The starting design is a 122-residue nanobody directed at an arsenic metallochaperone ArsD family protein from Listeria booriae.

Target sequence: MIKLTFFLDSRDSLKQSDEVELELFNSIFDKEFQESYLFVKEEQIVLDAFYLEDSLEPFLKNDEVIRLLKKDGSKALPITLQGEEIISTKKLPSVDDFSKIFDMGISVQYSDEG

Starting design: DVQLVESGGGLVQPGGSLRLSCAASGRTGSIISMGWFRQAPGKEREFIGAIVLRSGTIYYALSEKGRFTISRDNSKNTLYLQMNSLRPEDTAVYYCAALADRPDTDGVEHYWGQGTLVTVSS

Predicted starting complex, target first:
Amino acid sequence: MIKLTFFLDSRDSLKQSDEVELELFNSIFDKEFQESYLFVKEEQIVLDAFYLEDSLEPFLKNDEVIRLLKKDGSKALPITLQGEEIISTKKLPSVDDFSKIFDMGISVQYSDEG
Amino acid sequence: DVQLVESGGGLVQPGGSLRLSCAASGRTGSIISMGWFRQAPGKEREFIGAIVLRSGTIYYALSEKGRFTISRDNSKNTLYLQMNSLRPEDTAVYYCAALADRPDTDGVEHYWGQGTLVTVSS
Repeated sequence: MIKLTFFLDSRDSLKQSDEVELELFNSIFDKEFQESYLFVKEEQIVLDAFYLEDSLEPFLKNDEVIRLLKKDGSKALPITLQGEEIISTKKLPSVDDFSKIFDMGISVQYSDEG
Repeated sequence: DVQLVESGGGLVQPGGSLRLSCAASGRTGSIISMGWFRQAPGKEREFIGAIVLRSGTIYYALSEKGRFTISRDNSKNTLYLQMNSLRPEDTAVYYCAALADRPDTDGVEHYWGQGTLVTVSS
């Protein structure tokens, strides 16, 4: 089982992320990707995403996330955990981070060439 | 009710290139992912790479990174595998697979082609 938890500021601020990293982020939340990965790797993916703009409550339940928010404010976000381990802060995980998490080479191919 | 037909296999010299095709037919609108696997004599079936059709996400086994490329032709429901810098150890039967939504549940079904033989030898 691969468990990823994303602590995010706002949906508007998320759109300022690197384009490739944002597209990978969106694609892993697609159930079609999760089903394909389960078929190939026989491993489930469990994802949670919490936005500070929605509620502070999920953030308060994690001591390391709160510690980082106290240190850097909302500039600590995004924070990504794999299980209990912090994988990245201040940005979404990189392509290399996702490749290590999923033990695969990953790329995004656009279907539209126009 | 999804059929997959591979083609393009054959004999090729080491260092050569080959492009495999997988044509999907039947209930193709239900397909959510397509991919390539291979099986060499006496070995277990091995994942090569796959595409998630809606998002366009492609992923590969790390061992195949850089030599093999997956692409598709949306107008023909066809998946391709471009293989470069071929070696004798790439000799195998290559299979196309598809993952499709079930019409009446949240579950998925797997479909396999018959396979196409690739032989890399001088």

All structures and binding effects described here are computed, not measured. Residues are numbered sequentially along each chain, without an antibody numbering scheme.

The binder's CDR2 runs alongside a target strand, with Gly56, Ile58 and framework Tyr60 making backbone hydrogen bonds to target Gln109, Ser107 and Gly105, respectively. Binder Thr57 and Tyr59 reach toward the target's helical surface around Phe33, while Ile32 and Ser33 of CDR1 meet target Glu32 and Ser36. Further along, CDR3 and the framework residues Phe37 and Trp112 gather around target Phe39. Each trial is compared with the parent, the best design up to that point.

## Trial 1: positions 32, 57 and 110

I32N + T57H + H110I is predicted to bind far more weakly than the start. In the parent, Ile32 lies against target Glu32, Thr57 hydrogen-bonds to target Ser27 and touches Phe33, and His110 of CDR3 rests on target Phe39. With all three CDRs altered, the variant cannot be placed reliably on the target, and the loss cannot be assigned to one mutation.

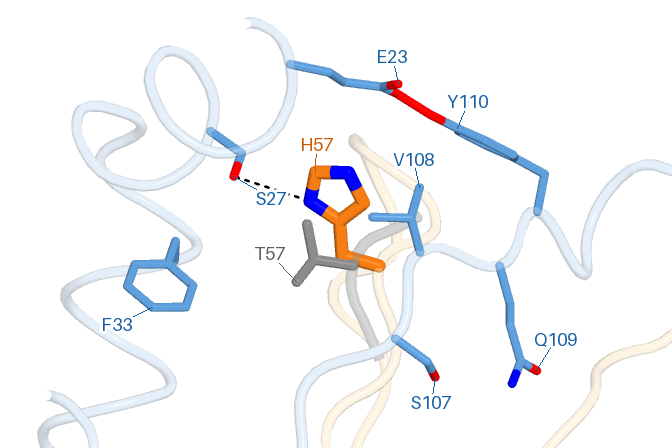
T57H near target Ser27, Phe33 and Ser107 to Tyr110, with the old side chain in gray, the new one in orange and target residues in blue. The close-ups each come from a single predicted structure, whose polar contacts are dashed; some don't hold up in repeat predictions, and the text doesn't count them.

## Trial 2: position 57

T57S is predicted to bind more weakly. Serine keeps the hydroxyl but lacks threonine's methyl group, and it only grazes target Leu24, Ser27 and Ser107. The hydrogen bond to Ser27 and the contact with target Phe33 disappear, as does the bond from binder Tyr59 to the backbone of target Ser36. The methyl probably helps seat this part of CDR2.

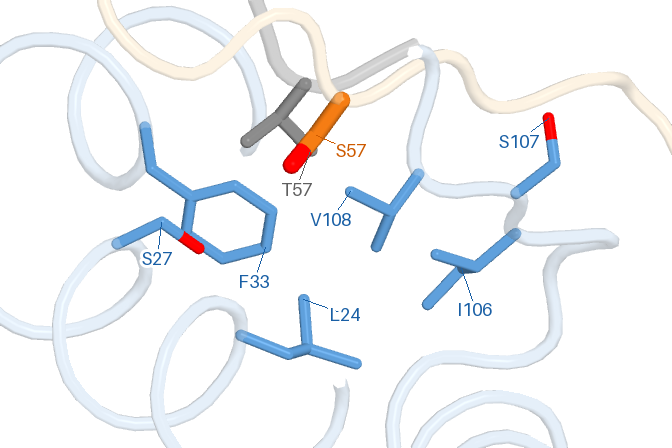
T57S among target Leu24, Ser27, Phe33 and Ser107.

## Trial 3: positions 32, 56 and 59

With I32P + G56Y + Y59K, predicted binding is far weaker, and no dependable model of the complex emerges. The parent's Tyr59 contacts target Phe33, Val40, Met104 and Ile106 and hydrogen-bonds to Ser36, so lysine would bring a charge into largely nonpolar surroundings. Proline could distort CDR1 beside target Glu32, and replacing Gly56 could strain the backbone that pairs with target Gln109. Any of these may contribute.

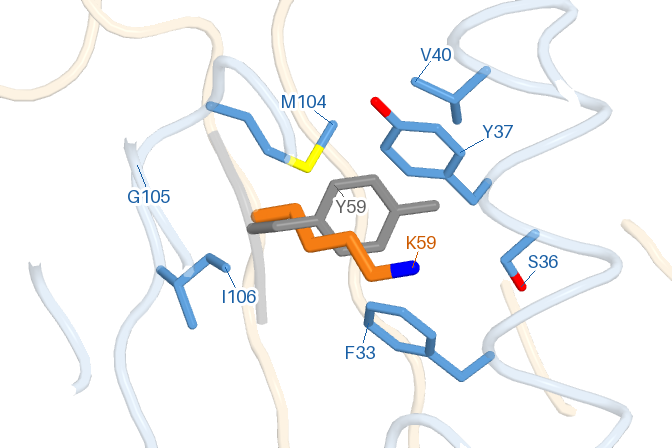
Y59K with target Phe33, Ser36, Val40, Met104 and Ile106.

## Trial 4: position 110

H110S is predicted to bind more tightly and is carried forward. Both histidine and serine at this CDR3 position touch target Phe39. Elsewhere, binder Thr57 settles against target Ser27, and binder Leu99 loses contact with target Ser36. A smaller side chain may let Phe39 fit more comfortably, though the contacts alone do not establish the cause.

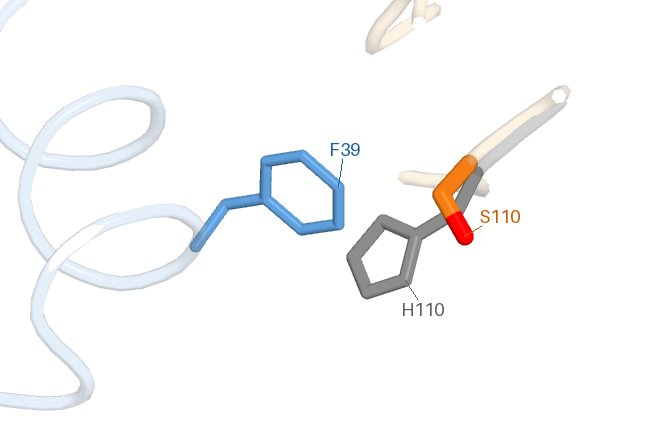
H110S beside target Phe39.

## Trial 5: positions 33, 106 and 110

S33G + D106Y + S110T is predicted to bind far more weakly than the new parent. Glycine removes the CDR1 hydroxyl that bonds to target Ser36, and threonine adds a branch next to target Phe39. Asp106 in CDR3 has no stable target partner in the parent. The variant's position on the target is uncertain, and the three effects cannot be separated.

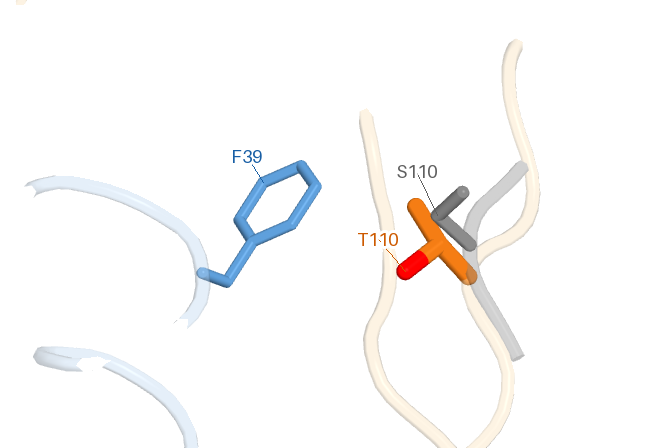
S110T beside target Phe39.

## Trial 6: position 29

G29F leaves predicted binding about the same, and the parent stays. Neither glycine nor phenylalanine at this CDR1 position makes lasting contact with the target, so the added ring apparently has nothing to bury itself against. Binder Thr57 loses its close packing against target Ser27 at no evident cost.

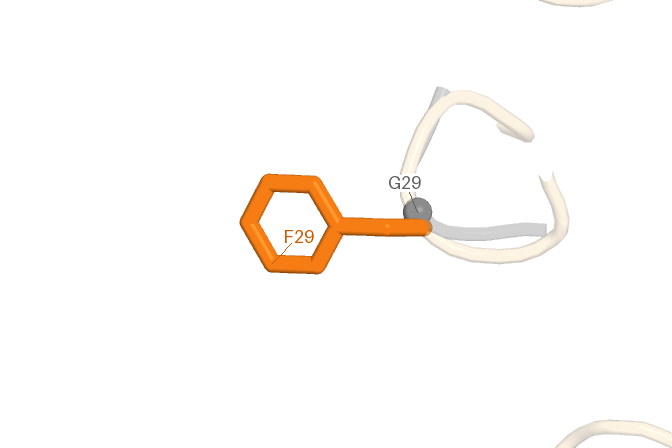
G29F, with no target residue near enough to be drawn.

## Trial 7: positions 57, 59 and 104

T57L + Y59V + D104Y is predicted to bind more tightly, and all three mutations join the parent. Leu57 gives up threonine's contact and hydrogen bond with target Ser27, keeps target Phe33 and reaches target Leu24. Val59 retains only target Met104 from tyrosine's broad set of partners. Position 104 in CDR3 has no steady contact before or after, and binder Gly56 loses its backbone bond to target Gln109.

The design thus improves while shedding hydrogen bonds. Better nonpolar packing is a plausible reason, but this trial alone cannot credit any one mutation.

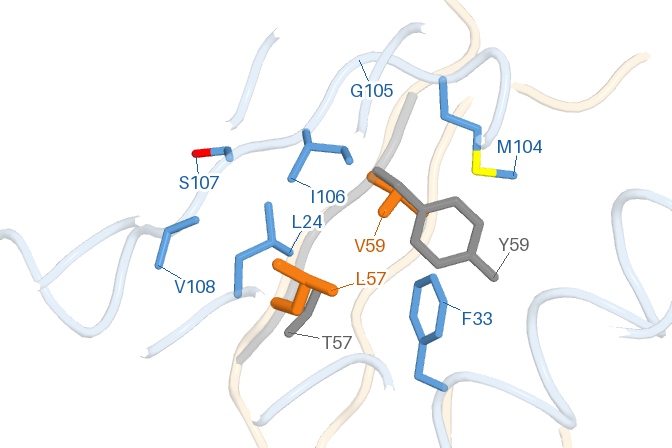
T57L and Y59V with target Leu24, Phe33, Met104 and Ile106.

## Trial 8: position 57

The reversion L57T is predicted to bind more weakly. Threonine restores the hydrogen bond to target Ser27, and binder Gly56 pairs with target Gln109 again, but the contact with target Leu24 is lost. This isolates leucine's advantage in the current parent and suggests that covering the nonpolar patch is worth more than the recovered bonds.

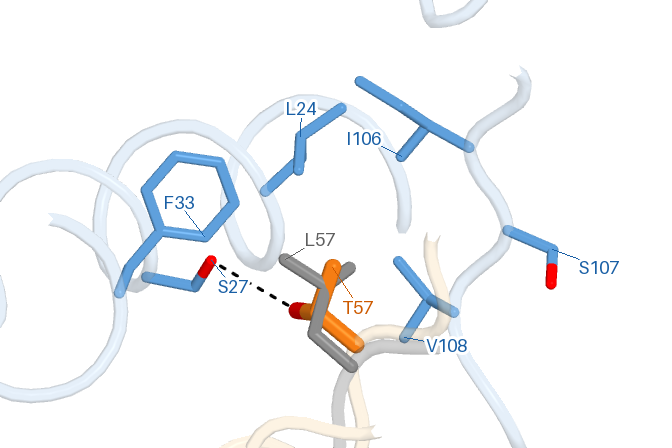
L57T among target Leu24, Ser27 and Phe33.

## Trial 9: positions 54, 55 and 58

R54S + S55V + I58N, all in CDR2, is predicted to bind about as well as the parent and is not kept. Ser54 replaces arginine's salt bridge to target Asp30 with hydrogen bonds to Asp30 and Glu32. Val55 lies against target Ser27 and Asp30, where serine only brushed Ser27. Asn58 preserves the backbone bond to target Ser107 and the contact with Gln109.

In CDR3, Ala97 gains contact with target Phe39, Val108 leaves target Glu35, and Asp101 comes close to the like-charged target Glu32 and Glu35. Gains and losses may cancel.

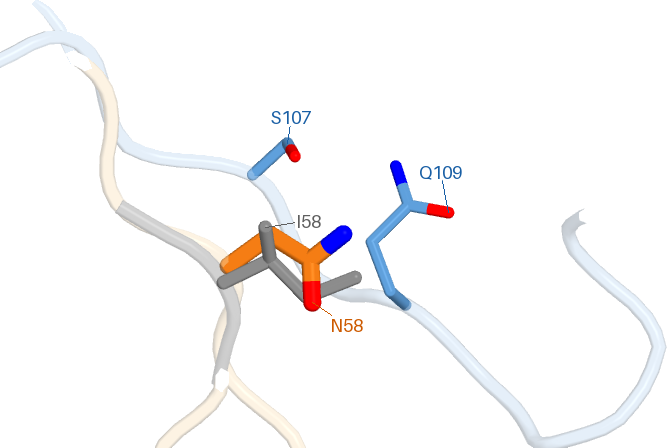
I58N beside target Ser107 and Gln109.

## Trial 10: positions 29, 57 and 58

G29D + L57I + I58K makes no appreciable difference to predicted binding, so the parent stands. Binder Asp29, like glycine, has no stable contact. Ile57 keeps target Leu24 but loses Phe33, and Lys58 meets target Ser107 and Gln109 as isoleucine did. Position 58 probably tolerates such different side chains because its hydrogen bonding runs through the backbone.

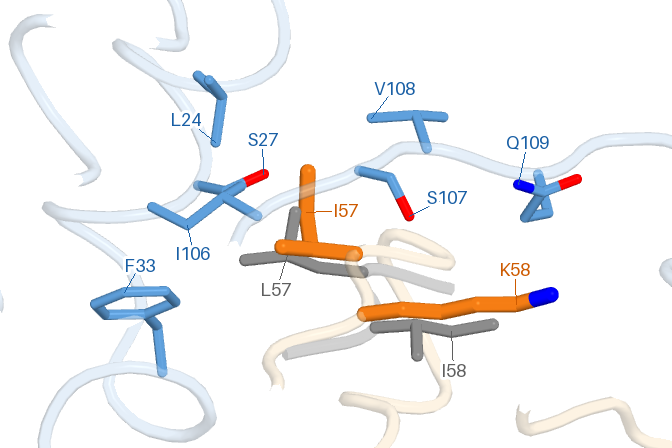
L57I and I58K with target Leu24, Phe33, Ser107 and Gln109.

## Trial 11: position 101

D101R is predicted to bind more tightly and becomes the parent. Aspartate at this CDR3 position has no consistent partner, whereas arginine forms a salt bridge with target Glu35. It also approaches the positive target Lys31, which now pairs with binder Asp106. Binder Leu57 gains contact with target Ser27, and binder Val108 loses Glu35. The charge reversal appears to suit this acidic stretch of helix despite the nearby lysine.

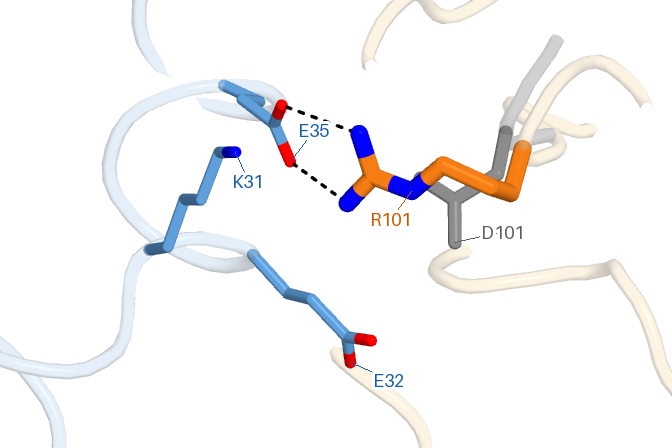
D101R with target Lys31, Glu32 and Glu35.

## Trial 12: position 59

With V59H, the design is predicted to bind more weakly. Histidine keeps valine's contact with target Met104, adds Phe33 and Val40, and hydrogen-bonds to Ser36, much as the original tyrosine did. However, binder Leu57 moves from target Leu24 to Ile106, and binder Leu99 loses target Ser36. The ring may displace its neighbors or be costly to remove from water, so a longer list of contacts need not mean a better design.

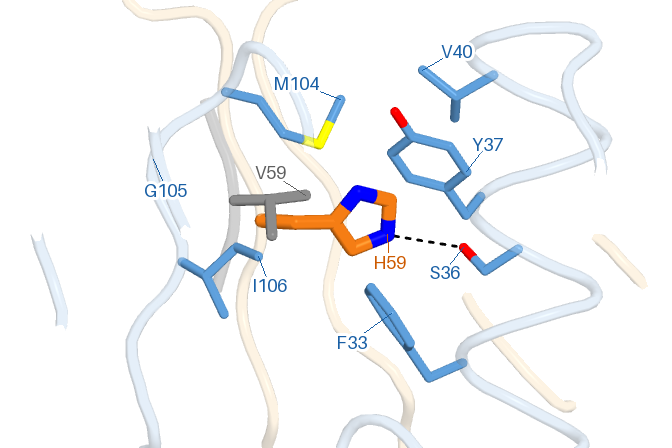
V59H among target Phe33, Ser36, Val40 and Met104.

## Trial 13: positions 32, 57 and 59

I32D + L57I + V59K is predicted to bind far more weakly. Where Ile32 rested against target Glu32 and Glu35, aspartate puts a negative charge beside both. Ile57 exchanges target Leu24 for Val108. Lys59 hydrogen-bonds to target Ser36 and the backbone of Phe33, but sits against the nonpolar Phe33 and Met104, and binder Ser33 and Leu99 both lose Ser36. Repulsion and a partly buried charge are likely costs, though neither is tested alone.

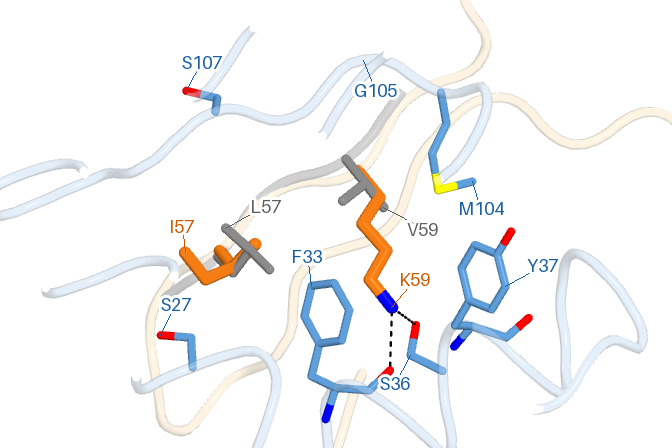
L57I and V59K with target Ser27, Phe33, Ser36 and Met104.

## Trial 14: position 57

On its own, L57I leaves predicted binding essentially unchanged, and leucine is retained. Isoleucine keeps target Ser27 and trades Leu24 and Phe33 for target Val108, apparently an equivalent nonpolar contact. This points to I32D, V59K or the combination of mutations as the source of the previous loss.

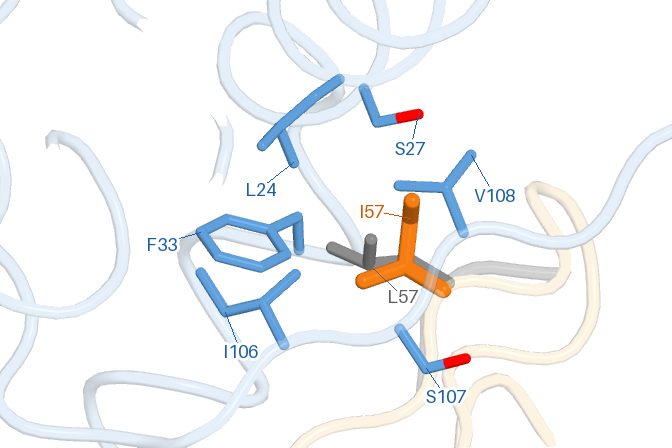
L57I among target Leu24, Ser27, Phe33 and Val108.

## Trial 15: position 57

L57N is predicted to bind far more weakly. Asparagine hydrogen-bonds to target Ser27 but gives up leucine's packing against Leu24, Ser27 and Phe33. New contacts from binder Val59 to target Ile106 and from binder Ala97 to target Phe39 do not make up for it. Since asparagine is close to leucine in shape, polarity is the likely problem, consistent with the serine and threonine results.

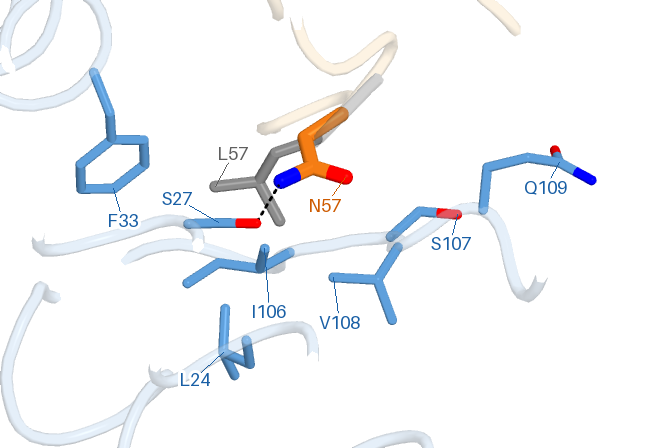
L57N among target Leu24, Ser27 and Phe33.

## Trial 16: position 52

V52I is predicted to bind much like the parent and is not adopted. Either CDR2 side chain lies against target Glu32 and Phe33, although with isoleucine, binder Leu57 loses contact with target Ser27. The extra carbon seems to fit without finding a new partner.

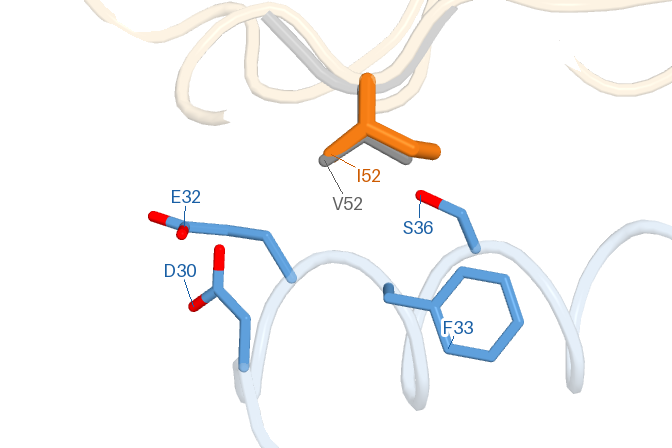
V52I with target Asp30, Glu32, Phe33 and Ser36.

## Trial 17: position 106

D106G has little effect on predicted binding, and aspartate stays. The salt bridge from CDR3 to target Lys31 is lost, and glycine only skims target Glu35. That bridge probably contributes little, as is common for ion pairs exposed to water.

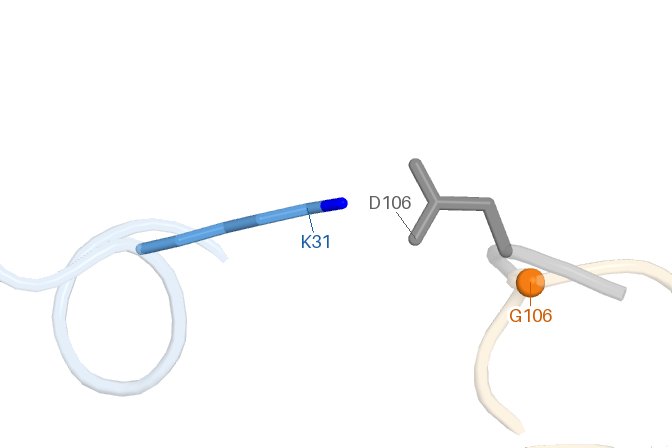
D106G beside target Lys31.

## The best design

The best variant in the series is that of trial 11, T57L + Y59V + D101R + D104Y + H110S. It is predicted to bind far more tightly than the start, and its interface is modelled with confidence.

Final sequence: DVQLVESGGGLVQPGGSLRLSCAASGRTGSIISMGWFRQAPGKEREFIGAIVLRSGLIVYALSEKGRFTISRDNSKNTLYLQMNSLRPEDTAVYYCAALARRPYTDGVESYWGQGTLVTVSS

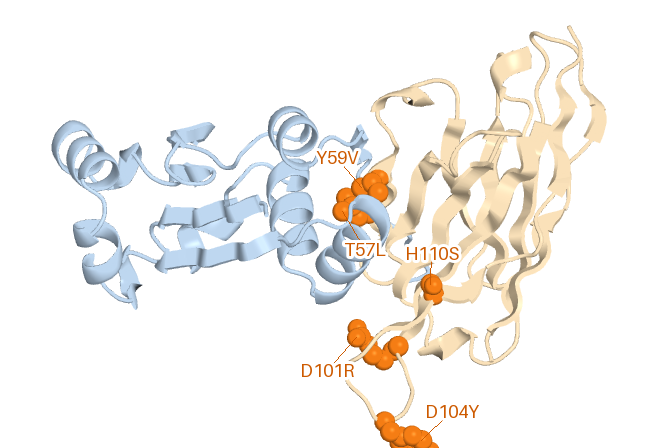
The whole final complex, with the target in pale blue, the binder in pale orange and the side chains that differ from the start as orange spheres.

## What this target wants

The predictions favor a sizeable aliphatic side chain, leucine or isoleucine, at binder position 57, facing the target patch around Leu24, Ser27 and Phe33. They also favor arginine over aspartate at 101, within reach of target Glu35, and serine over histidine at 110, where binder Phe37, Leu99 and Trp112 help surround target Phe39. At 59, a compact valine against target Met104 does better than histidine, though it is never compared with tyrosine in isolation.

Backbone pairing of binder positions 58 and 60 with the target strand is present in both the starting and best designs, as are the contacts of Ile32 and Ser33 with the target helix. Binder positions 29, 52, 54, 55, 58 and 106 accept at least one substitution with little net effect, and Tyr104 has no demonstrated role.

The clearest thing to avoid is a polar side chain at 57, even one that hydrogen-bonds to target Ser27. An acid at binder position 32 and a lysine at 59 also look unfavorable, although those predictions come only from combined mutations.